# A Minibinder Against a Bacterial SAM-Dependent Methyltransferase

An arginine on an early helix of this bacterial SAM-dependent methyltransferase meets two acidic side chains of a 75-residue minibinder. The structures and outcomes described here are all computed, and none has been confirmed by experiment.

Target sequence: MPHRLFYPATQRNRDAIFSILKQFLPQQGNVLEIASGSGEHVIHFAQSCPDLNWQPSDLDPDCLKSIQSWIEHTGLKNIHSPLSLDTTSNANWPQTELDALICINMIHISPWEATIALMKKAAHYLKEDGFLYLYGPYKRNSQHTAPSNVAFEQWLKEKDPRFGVRAMEEVEAEAAKNGLKLAHVYDMPANNFSLVFHPA

Starting binder: QRKRMNPAEVEESRRRLERMLRRAIEQGDDNKRRLVEQFLEVLKEHGSRFYFTAVDVSELIDDPEIGKLPGLQVQ

Predicted structure:
């Protein structure tokens, strides 16, 4: 109970995100979430999709405790205990093929190497009819899609010079190197995007 | 490592959010007003377990107080 973290951003965006995910999720299957944070997204999704098996993960020990505490609080049975998972490492990845791999808000708050690794792992673990889902802000045509993202990117780089708002075209090209095709792009509230990739 | 806000930091966060709310009202910025009201409700209910993230910064980047919030965490 005292370990549950509360992220207001999750409360604001979980329904919009799910409205996209539900168009692609199968009725049954295995879903991995990378960088689950507090766990509030995966809990929301698991409540809505009781026949899917949900696997949360994060690097941060406090996030892992939060995810576990949320699972216990809700009593949901279709969520596995969180994995301590670094996309750049081979350790701790689930031992099953995935119907979906979901990554919300990690790309711009991580080194580019994490995106490279994510694409390799997605290509390795996704079934042929699975999908990779990304959510966050992106540049398009090498330009920010909203003026506020100029200041936001400066703020990110002050935290870590390896962070930044990525160009959608560069993320698409990295996915393509691993046989993942960017099939759908959705405009989301607050100048964010949902990107859906399929194995080619 | 995540660090819980102490009572003084919780109160500082509340004061900064109240100033952000006043600015949003004066500007007629309904989106910002609703967002800041959400932050105040979560802070009141959860106190030191409340975390601002990079997503919150991105939505409020133009307010002079956003970078100064004590509970700010980069995710």
């Amino acid at each position: 109970m005292p370990h549950r973290l509360f992220y207001p951003a999750t409360q604001r965006n979980r329904d919009a995100i799910f409205s996209i995910l539900k168009q692609f999720l199968p009725q049954q299957g295995n879903v991995l979430e990378i960088a689950s944070g507090s766990g509030e997204h995966v809990i929301h999704f698991a409540q809505s999709c009781p026949d899917l098996n949900w696997q949360p993960s994060d690097l941060d020990p406090d996030c892992l405790k939060s995810i576990q505490s949320w699972i216990e609080h809700t009593g949901l049975k279709n969520i596995h205990s969180p994995l301590s998972l670094d996309t750049t490492s081979n350790a701790n990845w689930p031992q099953t093929e995935l119907d979906a791999l979901i990554c919300i808000n990690m790309i711009h708050i991580s080194p580019w190497e994490a995106t490279i690794a994510l694409m390799k792992k997605a290509a390795h673990y996704l079934k042929e009819d699975g999908f990779l889902y990304l959510y966050g802000p992106y540049k398009r045509n090498s330009q920010h899609t909203a003026p506020s993202n100029v200041a936001f990117e400066q703020w990110l780089k002050e935290k870590d010079p390896r962070f930044g708002v990525r160009a959608m075209e560069e993320v698409e090209a990295e996915a393509a190197k691993n046989g993942l095709k960017l099939a759908h792009v959705y405009d989301m509230p607050a100048n964010n995007f949902s990107l859906v990739f399929h194995p080619a | 490592q995540r660090k819980r806000m102490n009572p003084a930091e919780v109160e500082e966060s509340r004061r900064r959010l109240e100033r952000m709310l006043r600015r949003a009202i004066e500007q007629g910025d309904d989106n910002k007003r609703r967002l800041v009201e959400q932050f105040l409700e979560v802070l009141k209910e959860h106190g030191s377990r409340f975390y601002f993230t990079a997503v919150d910064v991105s939505e409020l980047i133009d307010d002079p107080e956003i970078g100064k919030l004590p509970g700010l965490q980069v995710q």

That arginine is the target's Arg12. The site also includes the target's N-terminal stretch from Leu5 to Pro8, an acidic patch at Asp60 and Asp62, and an aromatic face formed by Phe152 and Trp155. Each trial alters the working design, the best binder so far.

## The binder's third helix and the loop before it

Trial 1 combines Asp56His and Val57Tyr in the third helix, where the aspartate forms a salt bridge with target Arg12 and the valine meets Phe152 and Trp155. What the pair produces is weaker predicted binding. No reliable placement emerges, so lost charge pairing and crowding are only possible causes.

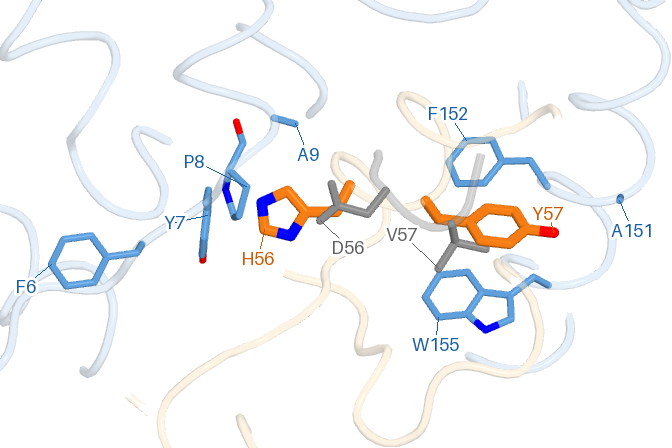
Asp56His and Val57Tyr near target Pro8, Phe152 and Trp155, with old side chains gray, new ones orange and target residues blue. In every panel, a dashed line is a polar contact in that particular model; the text counts only contacts that most of the models share.

Trial 2 models Tyr51Val, at a loop position lying against target Leu5 and Tyr7, and it appears to enhance binding greatly. Valine keeps both contacts and adds a backbone hydrogen bond with target Phe6, although binder Arg2 loosens its hold on target Tyr7 and Asp62. Beta-branched residues favor extended backbones, which may encourage the new pairing. The change is kept.

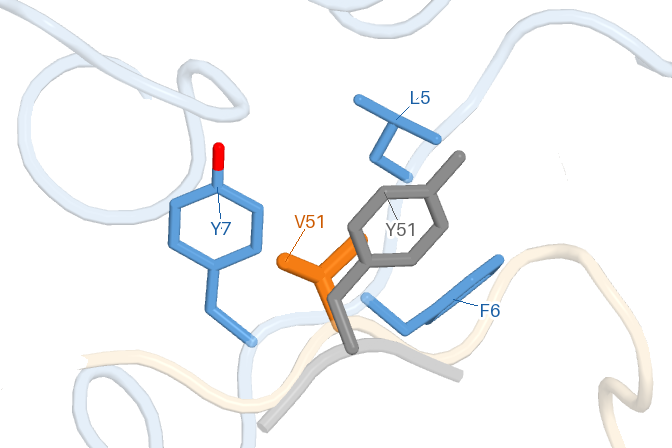
Tyr51Val beside target Leu5, Phe6 and Tyr7.

## The acidic patch and the aromatic face

Trial 3 makes Gln1Gly and Gln73Asn in the terminal loops. The first glutamine grazes target Asp60, and the other has no lasting partner. In the prediction, this variant may well bind as tightly as the working design, which stands. Glycine only brushes target Asp60 and Asp62 and asparagine stays unengaged, so little seems at stake.

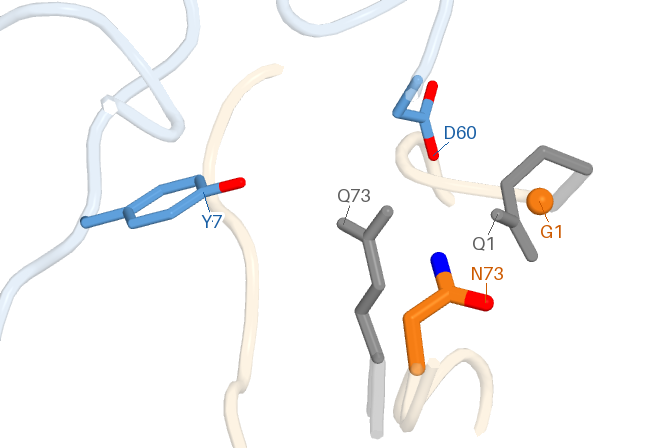
Gln1Gly and Gln73Asn, with target Tyr7 and Asp60.

Trial 4, Ile61Leu, alters a loop residue resting on target Ser148, Ala151, Phe152 and Trp155. It produces much weaker predicted binding. Leucine retains only Ala151 and Phe152, and binder Val57 loses target Phe152. Since the side chains are isomers, this surface probably discriminates by shape.

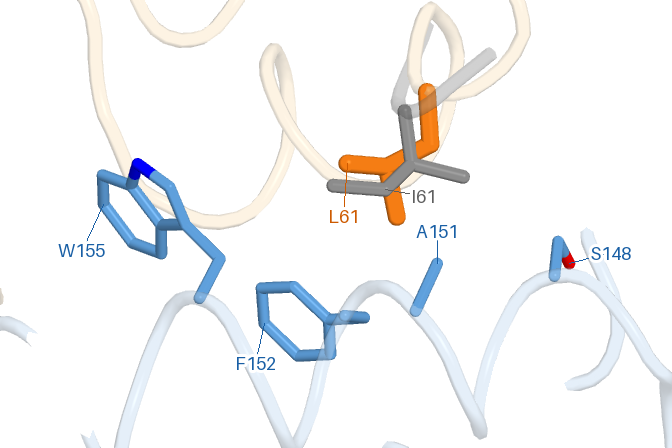
Ile61Leu against target Ser148, Ala151, Phe152 and Trp155.

Trial 5 pairs Gln1Gly, beside target Asp60, with Leu35Ile, where the second helix touches target Arg12. As modeled, the pair appears to enhance binding, and both changes are kept. Isoleucine still meets Arg12, glycine remains peripheral, and binder Val74 loses target Ile109. Trial 3 hints that Leu35Ile matters more, but it is never tested alone, and the contacts do not explain the gain.

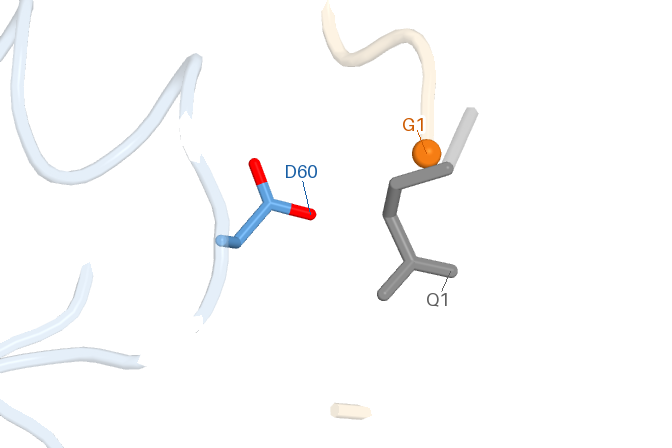
Gln1Gly near target Asp60.

Trial 6 makes two loop changes, Arg49Phe and Ile61Arg. The original arginine touches target Pro2 and Phe6, and the isoleucine now covers Ser148, Ala151 and Phe152. This variant is predicted to bind far less tightly than the working design. Phenylalanine preserves the contacts at 49, including a backbone hydrogen bond with Phe6, whereas Arg61 reaches only Ser148. Lost nonpolar contact at 61 is the likelier cause, though neither change is isolated.

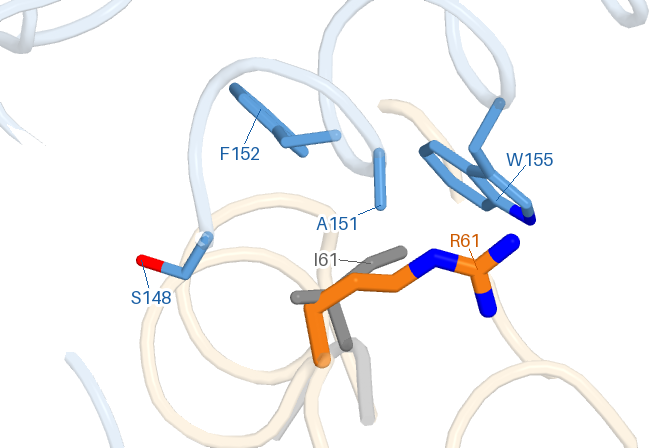
Ile61Arg with target Ser148, Ala151, Phe152 and Trp155.

## Around the target's Arg12

Trial 7, Glu59Lys, replaces a third-helix glutamate that forms a salt bridge with target Arg12 and touches Ala190. What it produces is much weaker predicted binding. Lysine stays against Ala190 and hydrogen-bonds to its backbone, but the bridge disappears, as does binder Val74's contact with target Trp155. Repulsion from Arg12 may add to the cost.

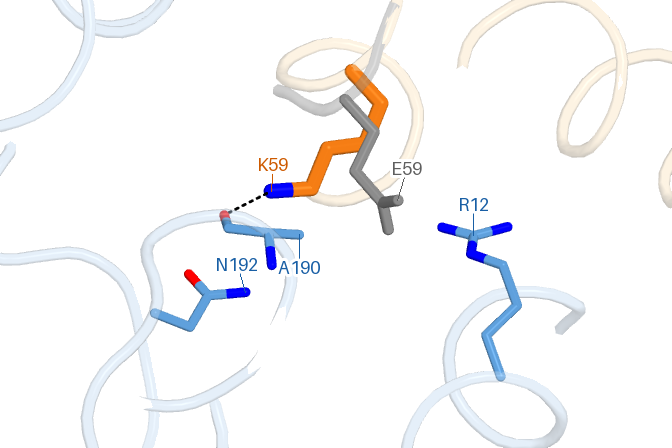
Glu59Lys among target Arg12, Ala190 and Asn192.

Trial 8 models Ile35Trp and Glu59Gln, replacing two partners of target Arg12, and the pair appears to impair binding severely. Tryptophan still touches the arginine, while glutamine merely skims target Ala190 and Asn192. Both replacements of Glu59 lose the salt bridge, suggesting that its negative charge matters, although tryptophan's bulk could also contribute here.

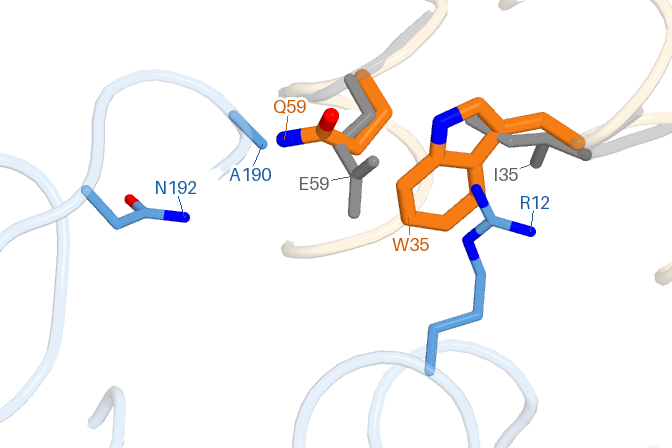
Glu59Gln and Ile35Trp with target Arg12, Ala190 and Asn192.

## The binder's outer loops

Trial 9, Gln75Arg, changes the C-terminal residue, which hydrogen-bonds to the backbone of target Ile109 and touches Phe163. Taken alone, the change is predicted to leave binding about as tight, and it is not kept. Arginine trades those interactions for packing against Ile109, perhaps an even exchange at a mobile chain end.

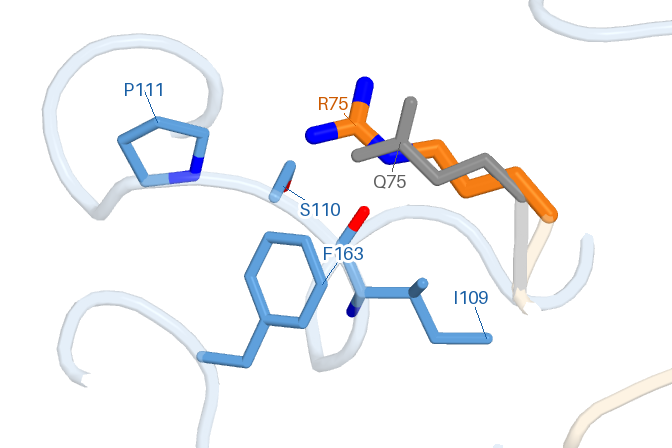
Gln75Arg near target Ile109, Ser110, Pro111 and Phe163.

Trial 10 combines Gln75Met, at that same position, with Lys3Ile. The lysine touches target Leu5 and Asp62, forms a salt bridge with Asp60, and hydrogen-bonds through its backbone to Asp62. The result is essentially unaltered predicted binding, and neither change is kept. Isoleucine retains only the Leu5 and Asp62 packing, while methionine meets target Ile109, Ser110 and Phe163. Nonpolar contact may offset the lost polar bonds.

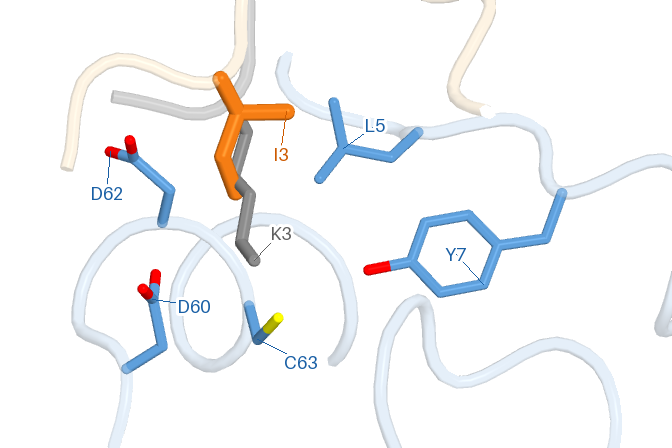
Lys3Ile beside target Leu5, Asp60 and Asp62.

What is modeled in trial 11 is Ile61Val, at the residue covering target Ser148, Ala151 and Phe152, and it appears to impair binding. Valine keeps the first two but misses Phe152. It shares isoleucine's beta branch and lacks one carbon, so reach seems to count alongside shape.

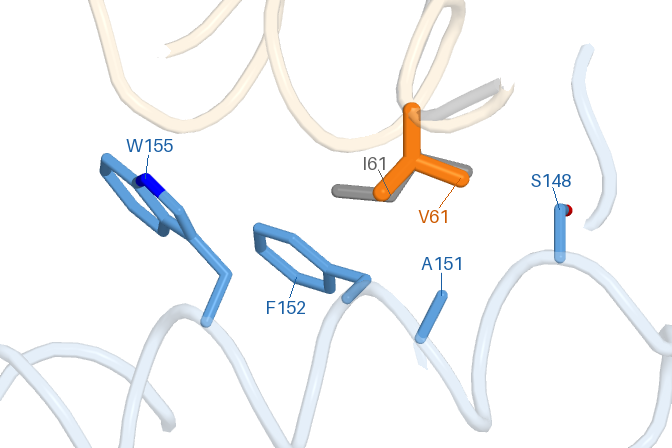
Ile61Val against target Ser148, Ala151, Phe152 and Trp155.

## The target's N-terminal stretch and its surroundings

Trial 12 joins His46Met, where the second helix meets target Phe6, to Asp56Leu, at a salt bridge with target Arg12. This variant is expected to bind far less tightly than the working design. Its position on the target is too uncertain to read contacts. Trial 1 also removes Asp56 and leaves the placement uncertain, which implicates the aspartate without isolating it.

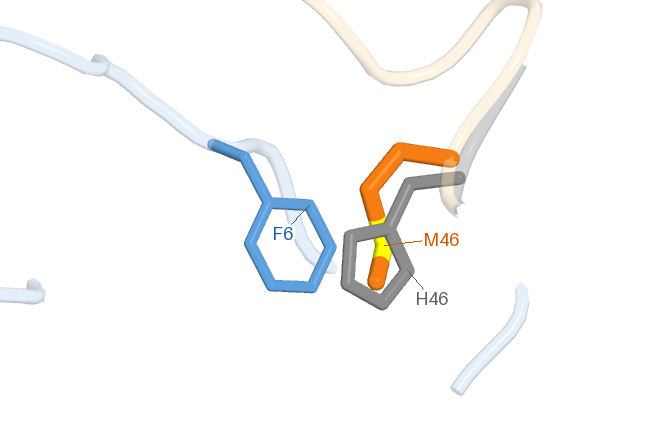
His46Met beside target Phe6.

Trial 13 makes His46Trp alone, at the same contact with target Phe6. What it produces is weaker predicted binding. Tryptophan reaches target Arg4, Phe6 and Trp70, while binder Val42 gains contact with Phe6 and binder Arg49 loses it. The larger ring may disturb its neighbors enough to outweigh its wider reach.

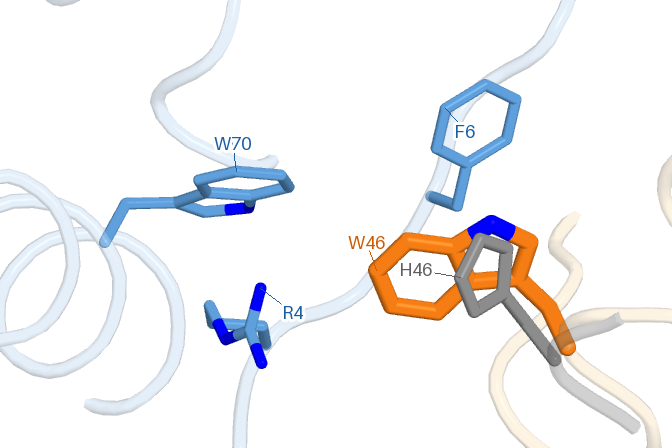
His46Trp among target Arg4, Phe6 and Trp70.

Trial 14 combines Arg2Ile and Val57Ala. The loop arginine now only grazes target Asp62, and the valine lies against Phe152 and Trp155. As modeled, the pair appears to impair binding. Isoleucine settles against target Leu5, Asp62 and Cys63, with a backbone hydrogen bond to Asp62, but alanine retains only Trp155. Uncovering Phe152 may outweigh the added contacts.

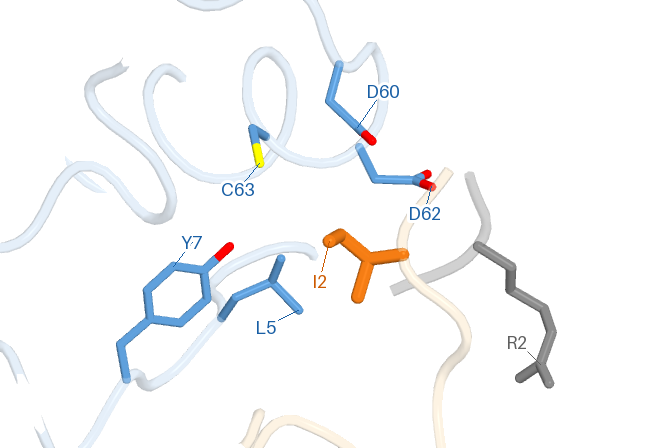
Arg2Ile with target Leu5, Asp60, Asp62 and Cys63.

Trial 15 repeats Arg2Ile, now with Phe39Met at a second-helix contact with target Pro8. In the prediction, this variant may well bind more tightly than the working design, and both changes are kept. Isoleucine makes the same contacts as before plus target Asp60, methionine stays on Pro8, and binder Val74 regains target Ile109. A better seated binder N-terminus is a plausible reason, though neither change is tested alone.

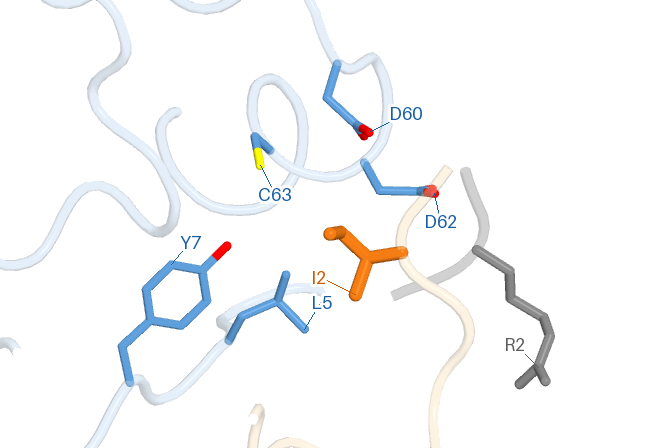
Arg2Ile near target Leu5, Tyr7, Asp60, Asp62 and Cys63.

Trial 16, Phe50Val, alters a loop residue resting on target Pro8. It produces tighter predicted binding and is kept. Valine holds that contact, while binder Phe52 takes over from Met39 in touching the proline. The smaller, beta-branched residue may let the loop fit more closely.

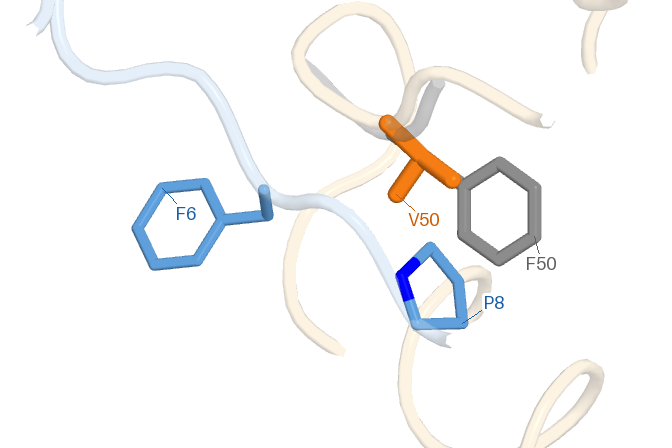
Phe50Val beside target Phe6 and Pro8.

## The whole interface

The best design carries Gln1Gly, Arg2Ile, Leu35Ile, Phe39Met, Phe50Val and Tyr51Val. It is predicted to bind far better than the start, with a confidently modeled interface.

Final binder: GIKRMNPAEVEESRRRLERMLRRAIEQGDDNKRRIVEQMLEVLKEHGSRVVFTAVDVSELIDDPEIGKLPGLQVQ

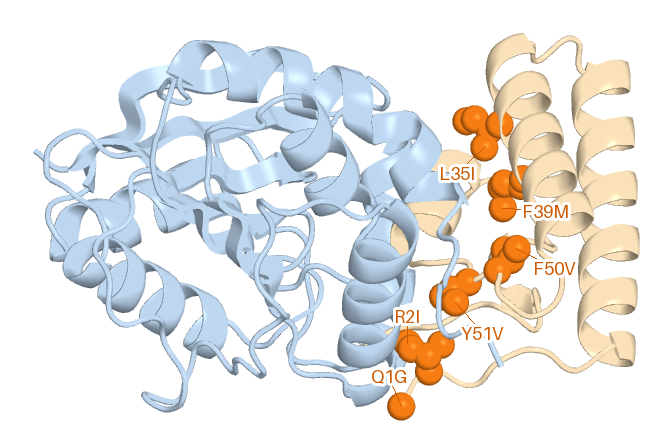
The final complex, with the target pale blue, the binder pale orange and side chains that differ from the start as orange spheres.

The predictions favor acidic side chains at binder positions 56 and 59 to pair with target Arg12, with binder Ile35 and Gln38 alongside. Along the target's N-terminal stretch, they favor valines at 50 and 51, with backbone hydrogen bonds from 49 and 51 to target Phe6. The aromatic face suits binder Val57 and Ile61, both nonpolar and long enough to reach target Phe152. Less certainly, binder Ile2 suits the surface around target Leu5 and Cys63, while positions 3, 73 and 75 appear tolerant.

The predictions argue against removing either acid, placing tryptophan at 46, or exchanging Ile61 even for a close relative. Paired changes also caution against shrinking or enlarging Val57.